Antibody Fv variants against a bacterial putative pterin-4-alpha-carbinolamine dehydratase

An arginine projects from a helix of the target, a bacterial putative pterin-4-alpha-carbinolamine dehydratase, and meets both chains of the starting Fv. All structures and outcomes here are computed rather than measured, with each change judged from a model's assessment of the interface.

Target: MVGRRGQEGAMAADEDTIEPPHGWELTGDRLHRELEFADFTEAFAFMTRVAAEAERMDHHPDWSNSYNTVTIDLVSHDAGGLTSRDQALAEAINSLVDAPDDV

Starting Fv: VH: EVQLVQSGAEVKKPGASVKVSCKASGYTFTKSYMSWVRQAPGQRLEWMGYINPSSGETKYNEKFTGRVTITRDTSASTAYMELSSLRSEDTAVYYCARDKPSSAGSITGVFDYWGQGTLVTVSS VL: DIQMTQSPSSLSASVGDRVTITCRASQDVYGLVNWYQQKPGKAPKLLLYYFGKLQSGVPSRFSGSGSGTDYTLTISSLQPEDFATYFCQQALVAPYTFGGGTKVEIK

Modelled complex:
Amino acid sequence: MVGRRGQEGAMAADEDTIEPPHGWELTGDRLHRELEFADFTEAFAFMTRVAAEAERMDHHPDWSNSYNTVTIDLVSHDAGGLTSRDQALAEAINSLVDAPDDV
Amino acid sequence: EVQLVQSGAEVKKPGASVKVSCKASGYTFTKSYMSWVRQAPGQRLEWMGYINPSSGETKYNEKFTGRVTITRDTSASTAYMELSSLRSEDTAVYYCARDKPSSAGSITGVFDYWGQGTLVTVSS
Amino acid sequence: DIQMTQSPSSLSASVGDRVTITCRASQDVYGLVNWYQQKPGKAPKLLLYYFGKLQSGVPSRFSGSGSGTDYTLTISSLQPEDFATYFCQQALVAPYTFGGGTKVEIK
């Protein structure tokens, strides 16, 4: 099982209860998500909204953009794995997007 | 073609509640966020909140927190906005507005289609 | 909350005039500004989104520009059907906030 990291801070580091938020995959020691938009403008508008949330939370993604595709990886580099900050940012991002395979 | 058809005008007394409906057609209801926006006479437009009709998740303008509830019925392609504890300053035209769809299902903050508006008059 | 300040609040113009309306955000909105037209008794109509993208069915005499905190809507040649109130809206963060509007009247 990849990504058996617990939550840091207010959440327990109990690996038995770790599940990625809806729309995210555990990939190695990180939460991973890929999103595809109609064009660059839509992709960049989304990234701009995510950036505002990341700055507010003082926790930032490892991410990239190629034209209409945004690839997001969440990990806490100072902790060497996942923490509660990663889960909180994943959930904030979910509030900006419906999961591609939802419903 | 995209259409948003709202329920008719309402006259209410202070302290009552109002529930406005917005029936969507011409697109996949669950693929776009729906916002509610009001406009008091001679005033600017004021965003009240949105709903993700797929998940039912909502976000509200803090100005209305505790008084506004946004819901939906996916089988009827209909969104609802209920405003409670009405006051005279709640007299306004209330609009539903579709958040322009994105292929990823993300919110866009772009209101590309609007309902015809529902006048809610609050008077004693 | 991001405040959107429009200027002017009203203007008078003749058919054929070039009209420019300005919107200023209280902080950088990174081009996430939309423009709407509203005629009396009618719902708003989207004209432009993300500062300069033209909504389908909107005439090309409408254009938008700007960056940072300052954005403009331009009507290159005012037509009789363009008498309306125009307002901007930021799309960066909730609550999505609107400008106070600019009423365009016939001279």

Numbering is sequential along each chain. Binder residues are marked VH or VL, and unmarked residues are the target's.

That arginine, Arg49, initially hydrogen-bonds to VL Tyr50 and the backbones of VH Ile107, VH Thr108 and VL Ala91. VL covers the helix at Thr41, Ala45 and Thr48, while CDR-H3 reaches Phe37, Leu96 and Val97. Each variant is built from and compared with the reference, the best design so far.

Variant 1. VH Glu57, hydrogen-bonded to Ser95, changes to Lys, and VL Val93, without a steady contact, to Pro. Predicted binding is essentially unchanged, and the reference stays. The lysine only grazes Asp98, while VL Phe51 gains packing against Thr41 and Phe44. The glutamate's bond appears replaceable.

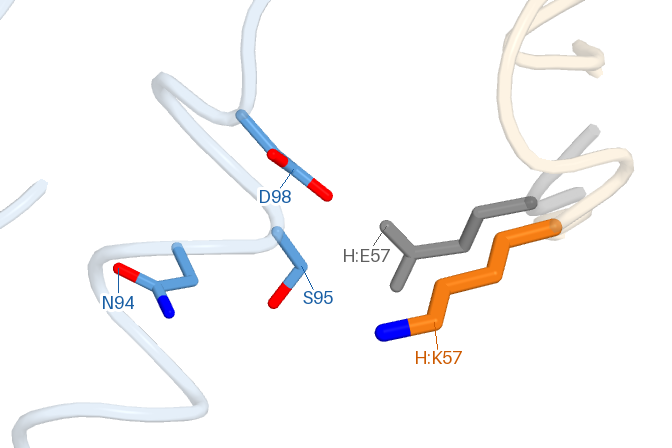
VH Glu57 to Lys near Asn94, Ser95 and Asp98, with the old side chain gray, the new one orange and target residues blue. These views use one predicted model apiece and draw its polar contacts as dashes; the discussion ignores those that don't recur across predictions.

Variant 2. In CDR-H3, VH Ser102 changes to Arg and VH Ser106 to Thr. The first serine brushes Phe37 and Glu42, and the second rests against Val97. The pair is predicted to impair binding and is dropped. No reliable pose emerges to show why.

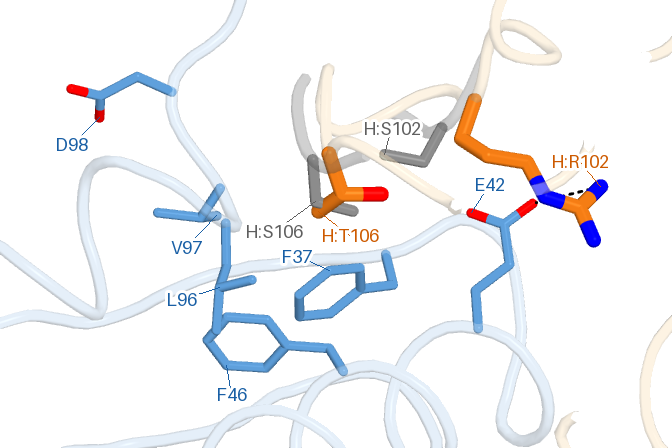
VH Ser102 to Arg and VH Ser106 to Thr, with Phe37, Glu42 and Val97.

Variant 3. VH Gly105, lightly touching Val97 and Asp98, changes to Leu, and VL Leu32, seated against Ala45, Thr48 and Arg49, to Phe. Predicted binding is weaker, so neither is kept. The pose is uncertain; a phenyl ring may crowd the helix, but its effect is not isolated.

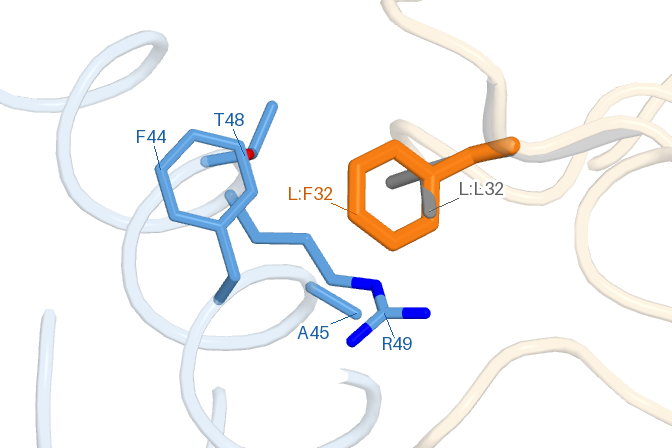
VL Leu32 to Phe, laid onto the earlier design's pose beside Ala45, Thr48 and Arg49.

Variant 4. VH Gly105, beside Val97 and Asp98, changes to Asp, and VH Thr108, whose backbone bonds to Arg49, to Asn. Predicted binding stays about level, leaving the reference in place. The complex is too uncertain for the new contacts to be read.

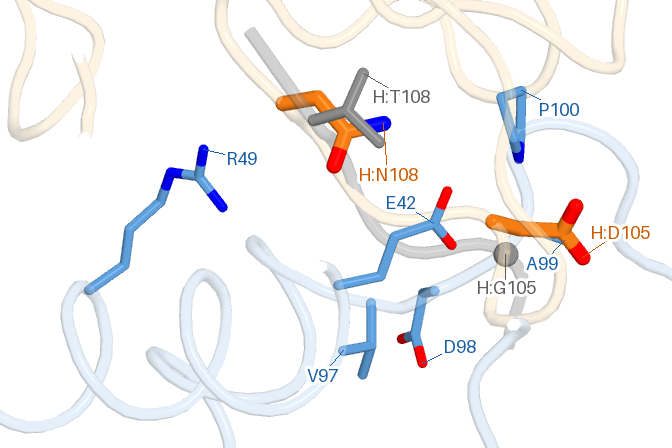
VH Gly105 to Asp and VH Thr108 to Asn, with Arg49, Val97 and Asp98.

Variant 5. The sole change is VL Tyr50 to Ser in CDR-L2, where the tyrosine covers Thr41 and Ala45 and hydrogen-bonds to Arg49. This is predicted to impair binding, and tyrosine stays. No dependable pose results, but serine is probably too short to replace the ring's contacts.

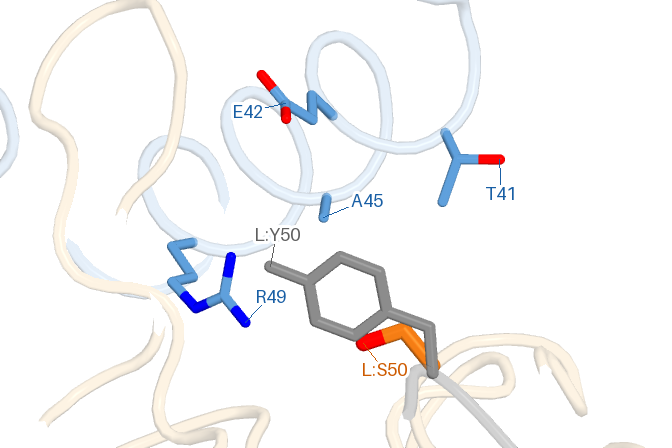
VL Tyr50 to Ser, with Thr41, Ala45 and Arg49.

Variant 6. VH Tyr33 in CDR-H1, which skims the stretch from Ser95 to Asp98, changes to Arg. Predicted binding is stronger, and this becomes the reference. The arginine hydrogen-bonds to the Ser95 backbone, and the VH Ser103 backbone gains a bond to Glu42. A long, positive donor plausibly suits exposed carbonyls beside an acidic tail.

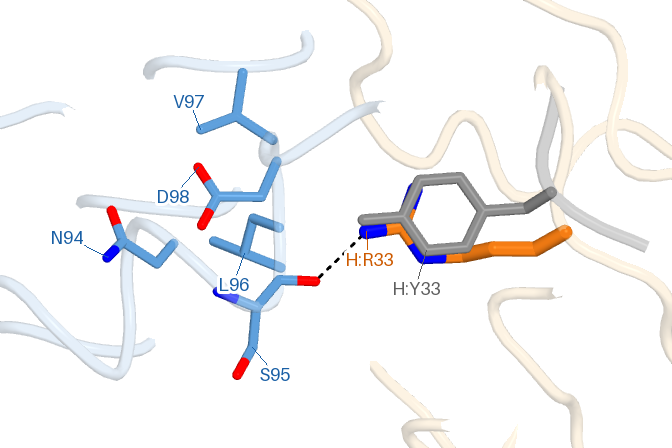
VH Tyr33 to Arg, with the target from Asn94 to Asp98.

Variant 7. The changes are VH Thr30 to Phe, VH Glu57 to Ser and VH Ala104 to Val. The old residues respectively graze Pro100, bond to Ser95 and lie against Phe37. Predicted binding hardly moves, and none is retained. Phenylalanine finds no steady partner, serine bonds to Asp98 and valine still meets Phe37, suggesting an even trade.

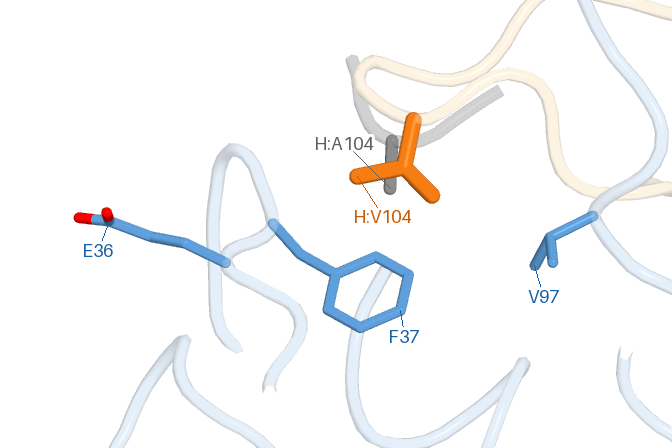
VH Ala104 to Val, with Glu36, Phe37 and Val97.

Variant 8. VH Tyr50 changes to Asn and VH Gly105 to Trp. Both old residues make only glancing contact, the tyrosine with Ser95 and the glycine with Leu96 through Ala99. The pair is predicted to improve binding and is carried forward. The pose shifts, and tryptophan lies against both a target strand (Arg33, Leu35, Glu36) and the tail from Val97 to Pro100. VH Arg33 gains a salt bridge to Asp98, while VH Asn50 has no steady contact. The broad indole surface is the likelier contributor, though it is not tested alone.

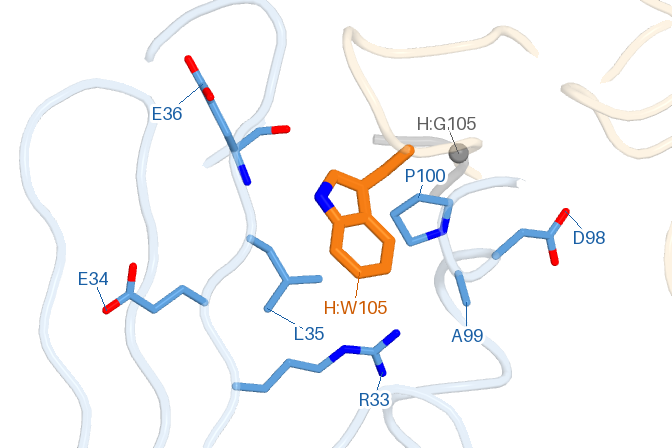
VH Gly105 to Trp, with Leu35, Glu36, Asp98 and Pro100.

Variant 9. VH Asn52, hydrogen-bonded to Asp98, changes to Leu, and VH Thr108, bonded to Arg49 through backbone and side chain, to Gly. Predicted binding is much stronger, making this the reference. Leucine rests against Asp98, glycine keeps the backbone bond, and VH Trp105 gains a backbone-to-backbone bond with Glu36, although VH Lys100 loses its salt bridge to Glu42. Glycine may let the loop settle more closely, but the two effects cannot be separated.

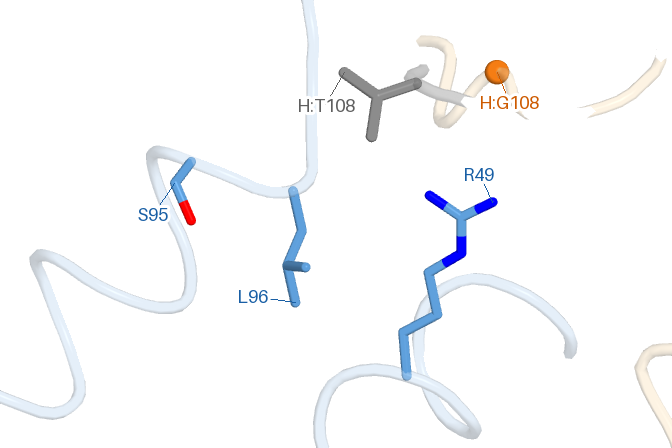
VH Thr108 to Gly, with Arg49, Ser95 and Leu96.

Variant 10. VH Gly108, backbone-bonded to Arg49, changes to Ala, and VH Phe111, with no steady contact, to Tyr. Together they are predicted to impair binding severely and are discarded. Alanine keeps the bond and adds Leu96 contacts, while tyrosine stays off the target. However, VH Trp105 loses its Glu36 bond and VH Ala104 its Phe37 packing, so even a methyl group may displace the loop.

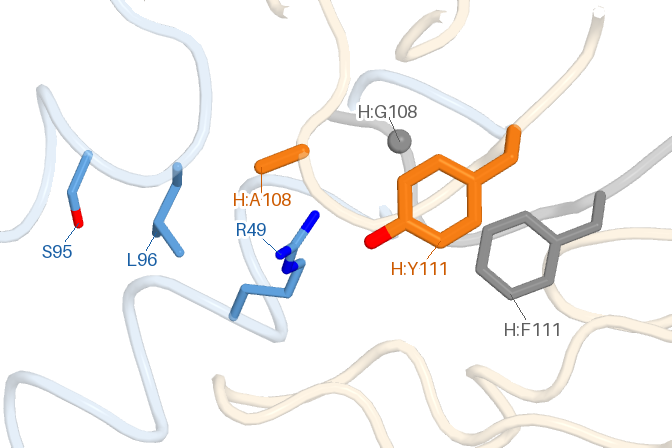
VH Gly108 to Ala and VH Phe111 to Tyr, with Arg49, Ser95 and Leu96.

Variant 11. VH Met34 changes to Leu, VH Pro101 to Thr and VH Ile107 to Pro. Only the isoleucine has steady contacts, with Ala45, Phe46 and Arg49. Predicted binding is stronger, and all three enter the reference. The new proline nestles against Phe37, Glu42 and Phe46, threonine grazes Asp101, and leucine remains off the target. VH Thr28 and VH Lys31 gain hydrogen bonds to Asp101 and the Pro100 backbone, respectively. Relocating the rigid proline may favor a better-fitting loop shape.

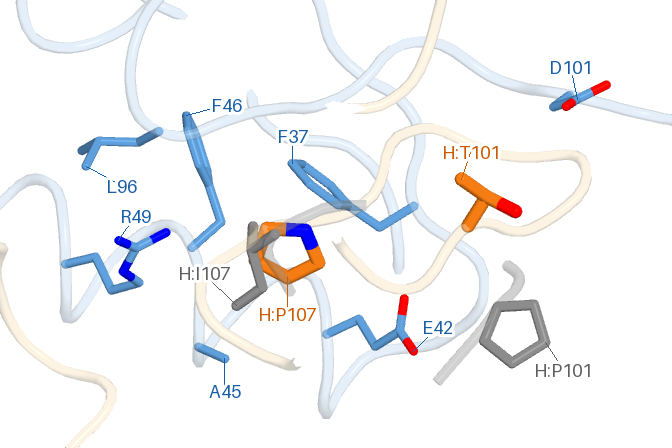
VH Ile107 to Pro and VH Pro101 to Thr, with Phe37, Glu42, Phe46 and Asp101.

Variant 12. VH Ala104, tucked against Phe37 and Ala38, changes to Leu. This is predicted to impair binding, so alanine stays. Leucine contacts Glu36 and Phe37, and VH Lys31 loses its bond to Pro100. Since valine is tolerated in an earlier background, leucine's extra length may be the difficulty.

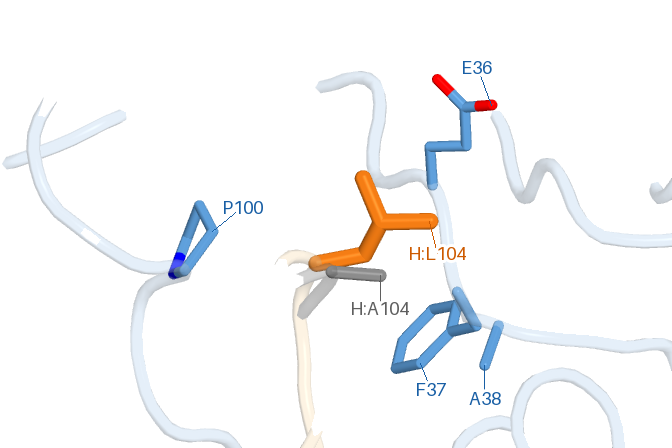
VH Ala104 to Leu, with Glu36, Phe37 and Ala38.

Variant 13. VL Phe51, covering Thr41, Phe44 and Ala45, changes to His, and VL Tyr96, which flanks and hydrogen-bonds to Arg49, to Leu. Predicted binding is similar, and the reference holds. Histidine makes no steady contact and leucine only brushes Arg49. The contacts do not explain why these losses cost so little.

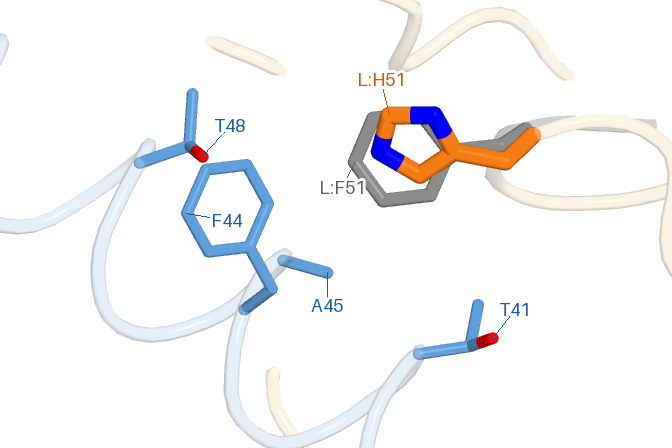
VL Phe51 to His, with Thr41, Phe44 and Ala45.

Variant 14. VH Gly109, just touching Arg49, changes to Ala, and VL Tyr30, lying on Thr48, to Leu. There is no clear difference in predicted binding, and neither is adopted. Both replacements keep those contacts. VH Gly108 and VL Leu92 lose backbone bonds to Arg49, suggesting that not every bond to it is essential.

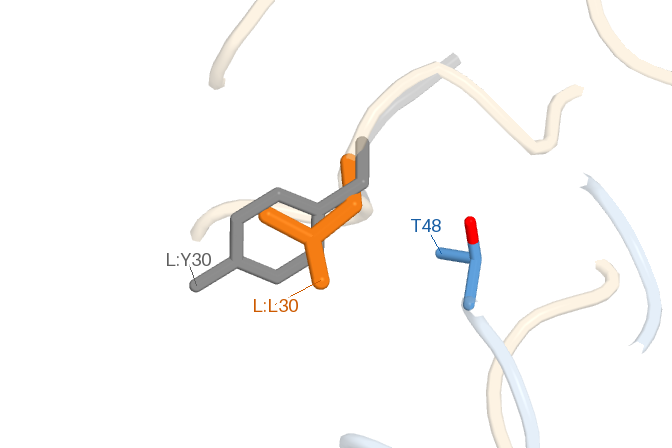
VL Tyr30 to Leu, with Thr48.

Variant 15. The changes are VH Lys59 to Thr, VH Ser102 to Lys and VL Tyr30 to Thr. The old residues respectively skim Ser95, pair backbones with Asp101 and cover Thr48. Predicted binding is far weaker, and the set is dropped. VH Thr59 has no steady contact, and VL Thr30 still meets Thr48. The new lysine reaches Ala38 and forms a salt bridge with Asp39, while CDR-H1 loses its bonds to Pro100 and Asp101. The bridge may come at the expense of holding the tail.

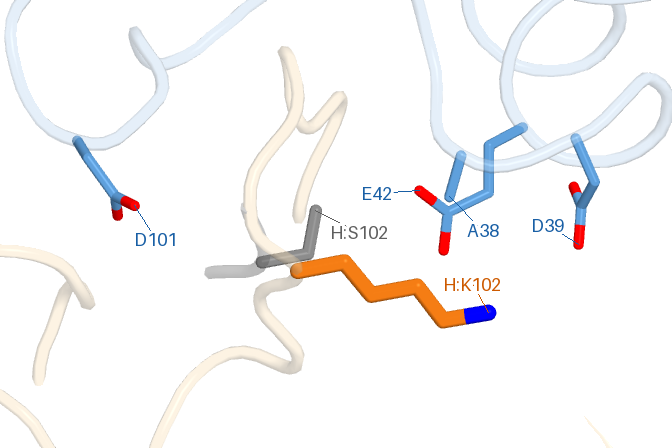
VH Ser102 to Lys, with Ala38, Asp39 and Asp101.

Variant 16. VH Ser102 and VH Ser106, backbone-paired with Asp101 and Asp98 respectively, both change to Arg, and VH Gly109, grazing Arg49, to Tyr. The combination is predicted to impair binding greatly and is not kept. No trustworthy pose emerges; three bulky residues may overcrowd the loop despite the acidic surroundings.

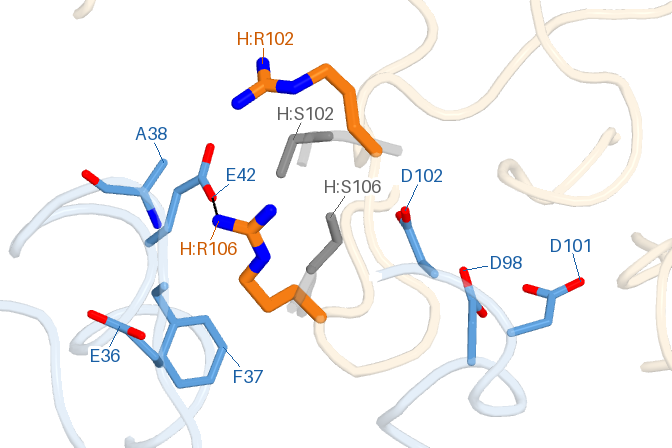
VH Ser102 to Arg and VH Ser106 to Arg, with Glu42, Asp98 and Asp101.

Variant 17. VH Thr28, bonded to Asp101, changes to Asn; VH Gly108, backbone-bonded to Arg49, to Val; and framework VL Tyr49, brushing Glu42, to Gln. Predicted binding is much weaker, so the reference stands. Asparagine loses Asp101, valine keeps the Arg49 bond and glutamine grazes Thr41. VH Lys31 and VH Arg33 lose bonds to Pro100 and Asn94. As in variant 10, replacing the glycine may disturb the loop, though the other changes could contribute.

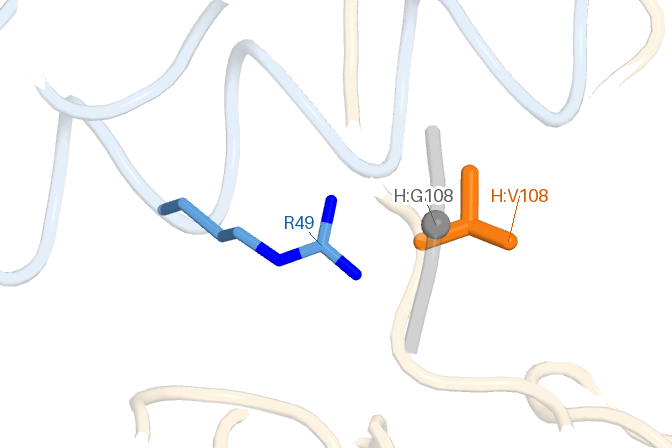
VH Gly108 to Val beside Arg49, with the old binder laid onto the new pose.

The best design overall is variant 11, with far stronger predicted binding than the start. It carries VH Arg33, VH Leu34, VH Asn50, VH Leu52, VH Thr101, VH Trp105, VH Pro107 and VH Gly108, with VL unchanged.

Final Fv: VH: EVQLVQSGAEVKKPGASVKVSCKASGYTFTKSRLSWVRQAPGQRLEWMGNILPSSGETKYNEKFTGRVTITRDTSASTAYMELSSLRSEDTAVYYCARDKTSSAWSPGGVFDYWGQGTLVTVSS VL: DIQMTQSPSSLSASVGDRVTITCRASQDVYGLVNWYQQKPGKAPKLLLYYFGKLQSGVPSRFSGSGSGTDYTLTISSLQPEDFATYFCQQALVAPYTFGGGTKVEIK

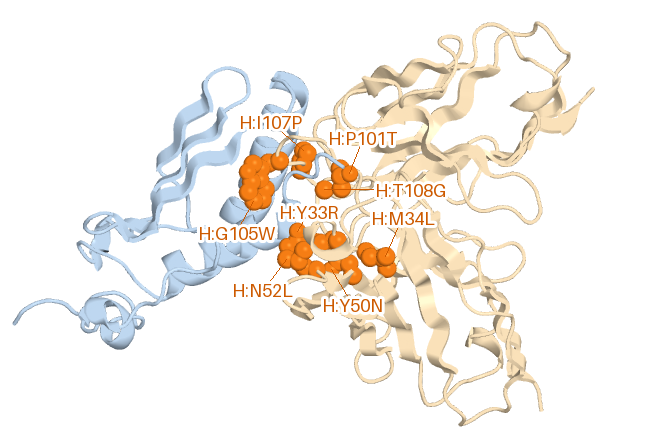
The final complex, with the target pale blue, the binder pale orange and side chains that differ from the start as orange spheres.

The predictions favor a binder that holds the Arg49 helix and the acidic tail together. On the helix, they favor VL Tyr50 and probably VL Leu32 for packing, with backbone carbonyls accepting bonds from Arg49. The aromatics VL Tyr30, VL Phe51 and VL Tyr96 appear more replaceable. Toward the tail, they favor a positive donor, VH Arg33, and a broad aromatic, VH Trp105, spanning strand and tail, supported by CDR-H1 hydrogen bonds to Pro100 and Asp101.

Around that tryptophan, the favored residues are compact: VH Ala104 and VH Pro107 against Phe37, VH Ser102 and VH Ser106 pairing backbones with the tail, and VH Gly108 beside Arg49. Most of these preferences rest on combined changes. The predictions argue against shrinking VL Tyr50 to Ser, enlarging VH Ala104 to Leu, giving VH Gly108 a side chain, or replacing VH Ser102 with a long positive residue simply because the target is acidic.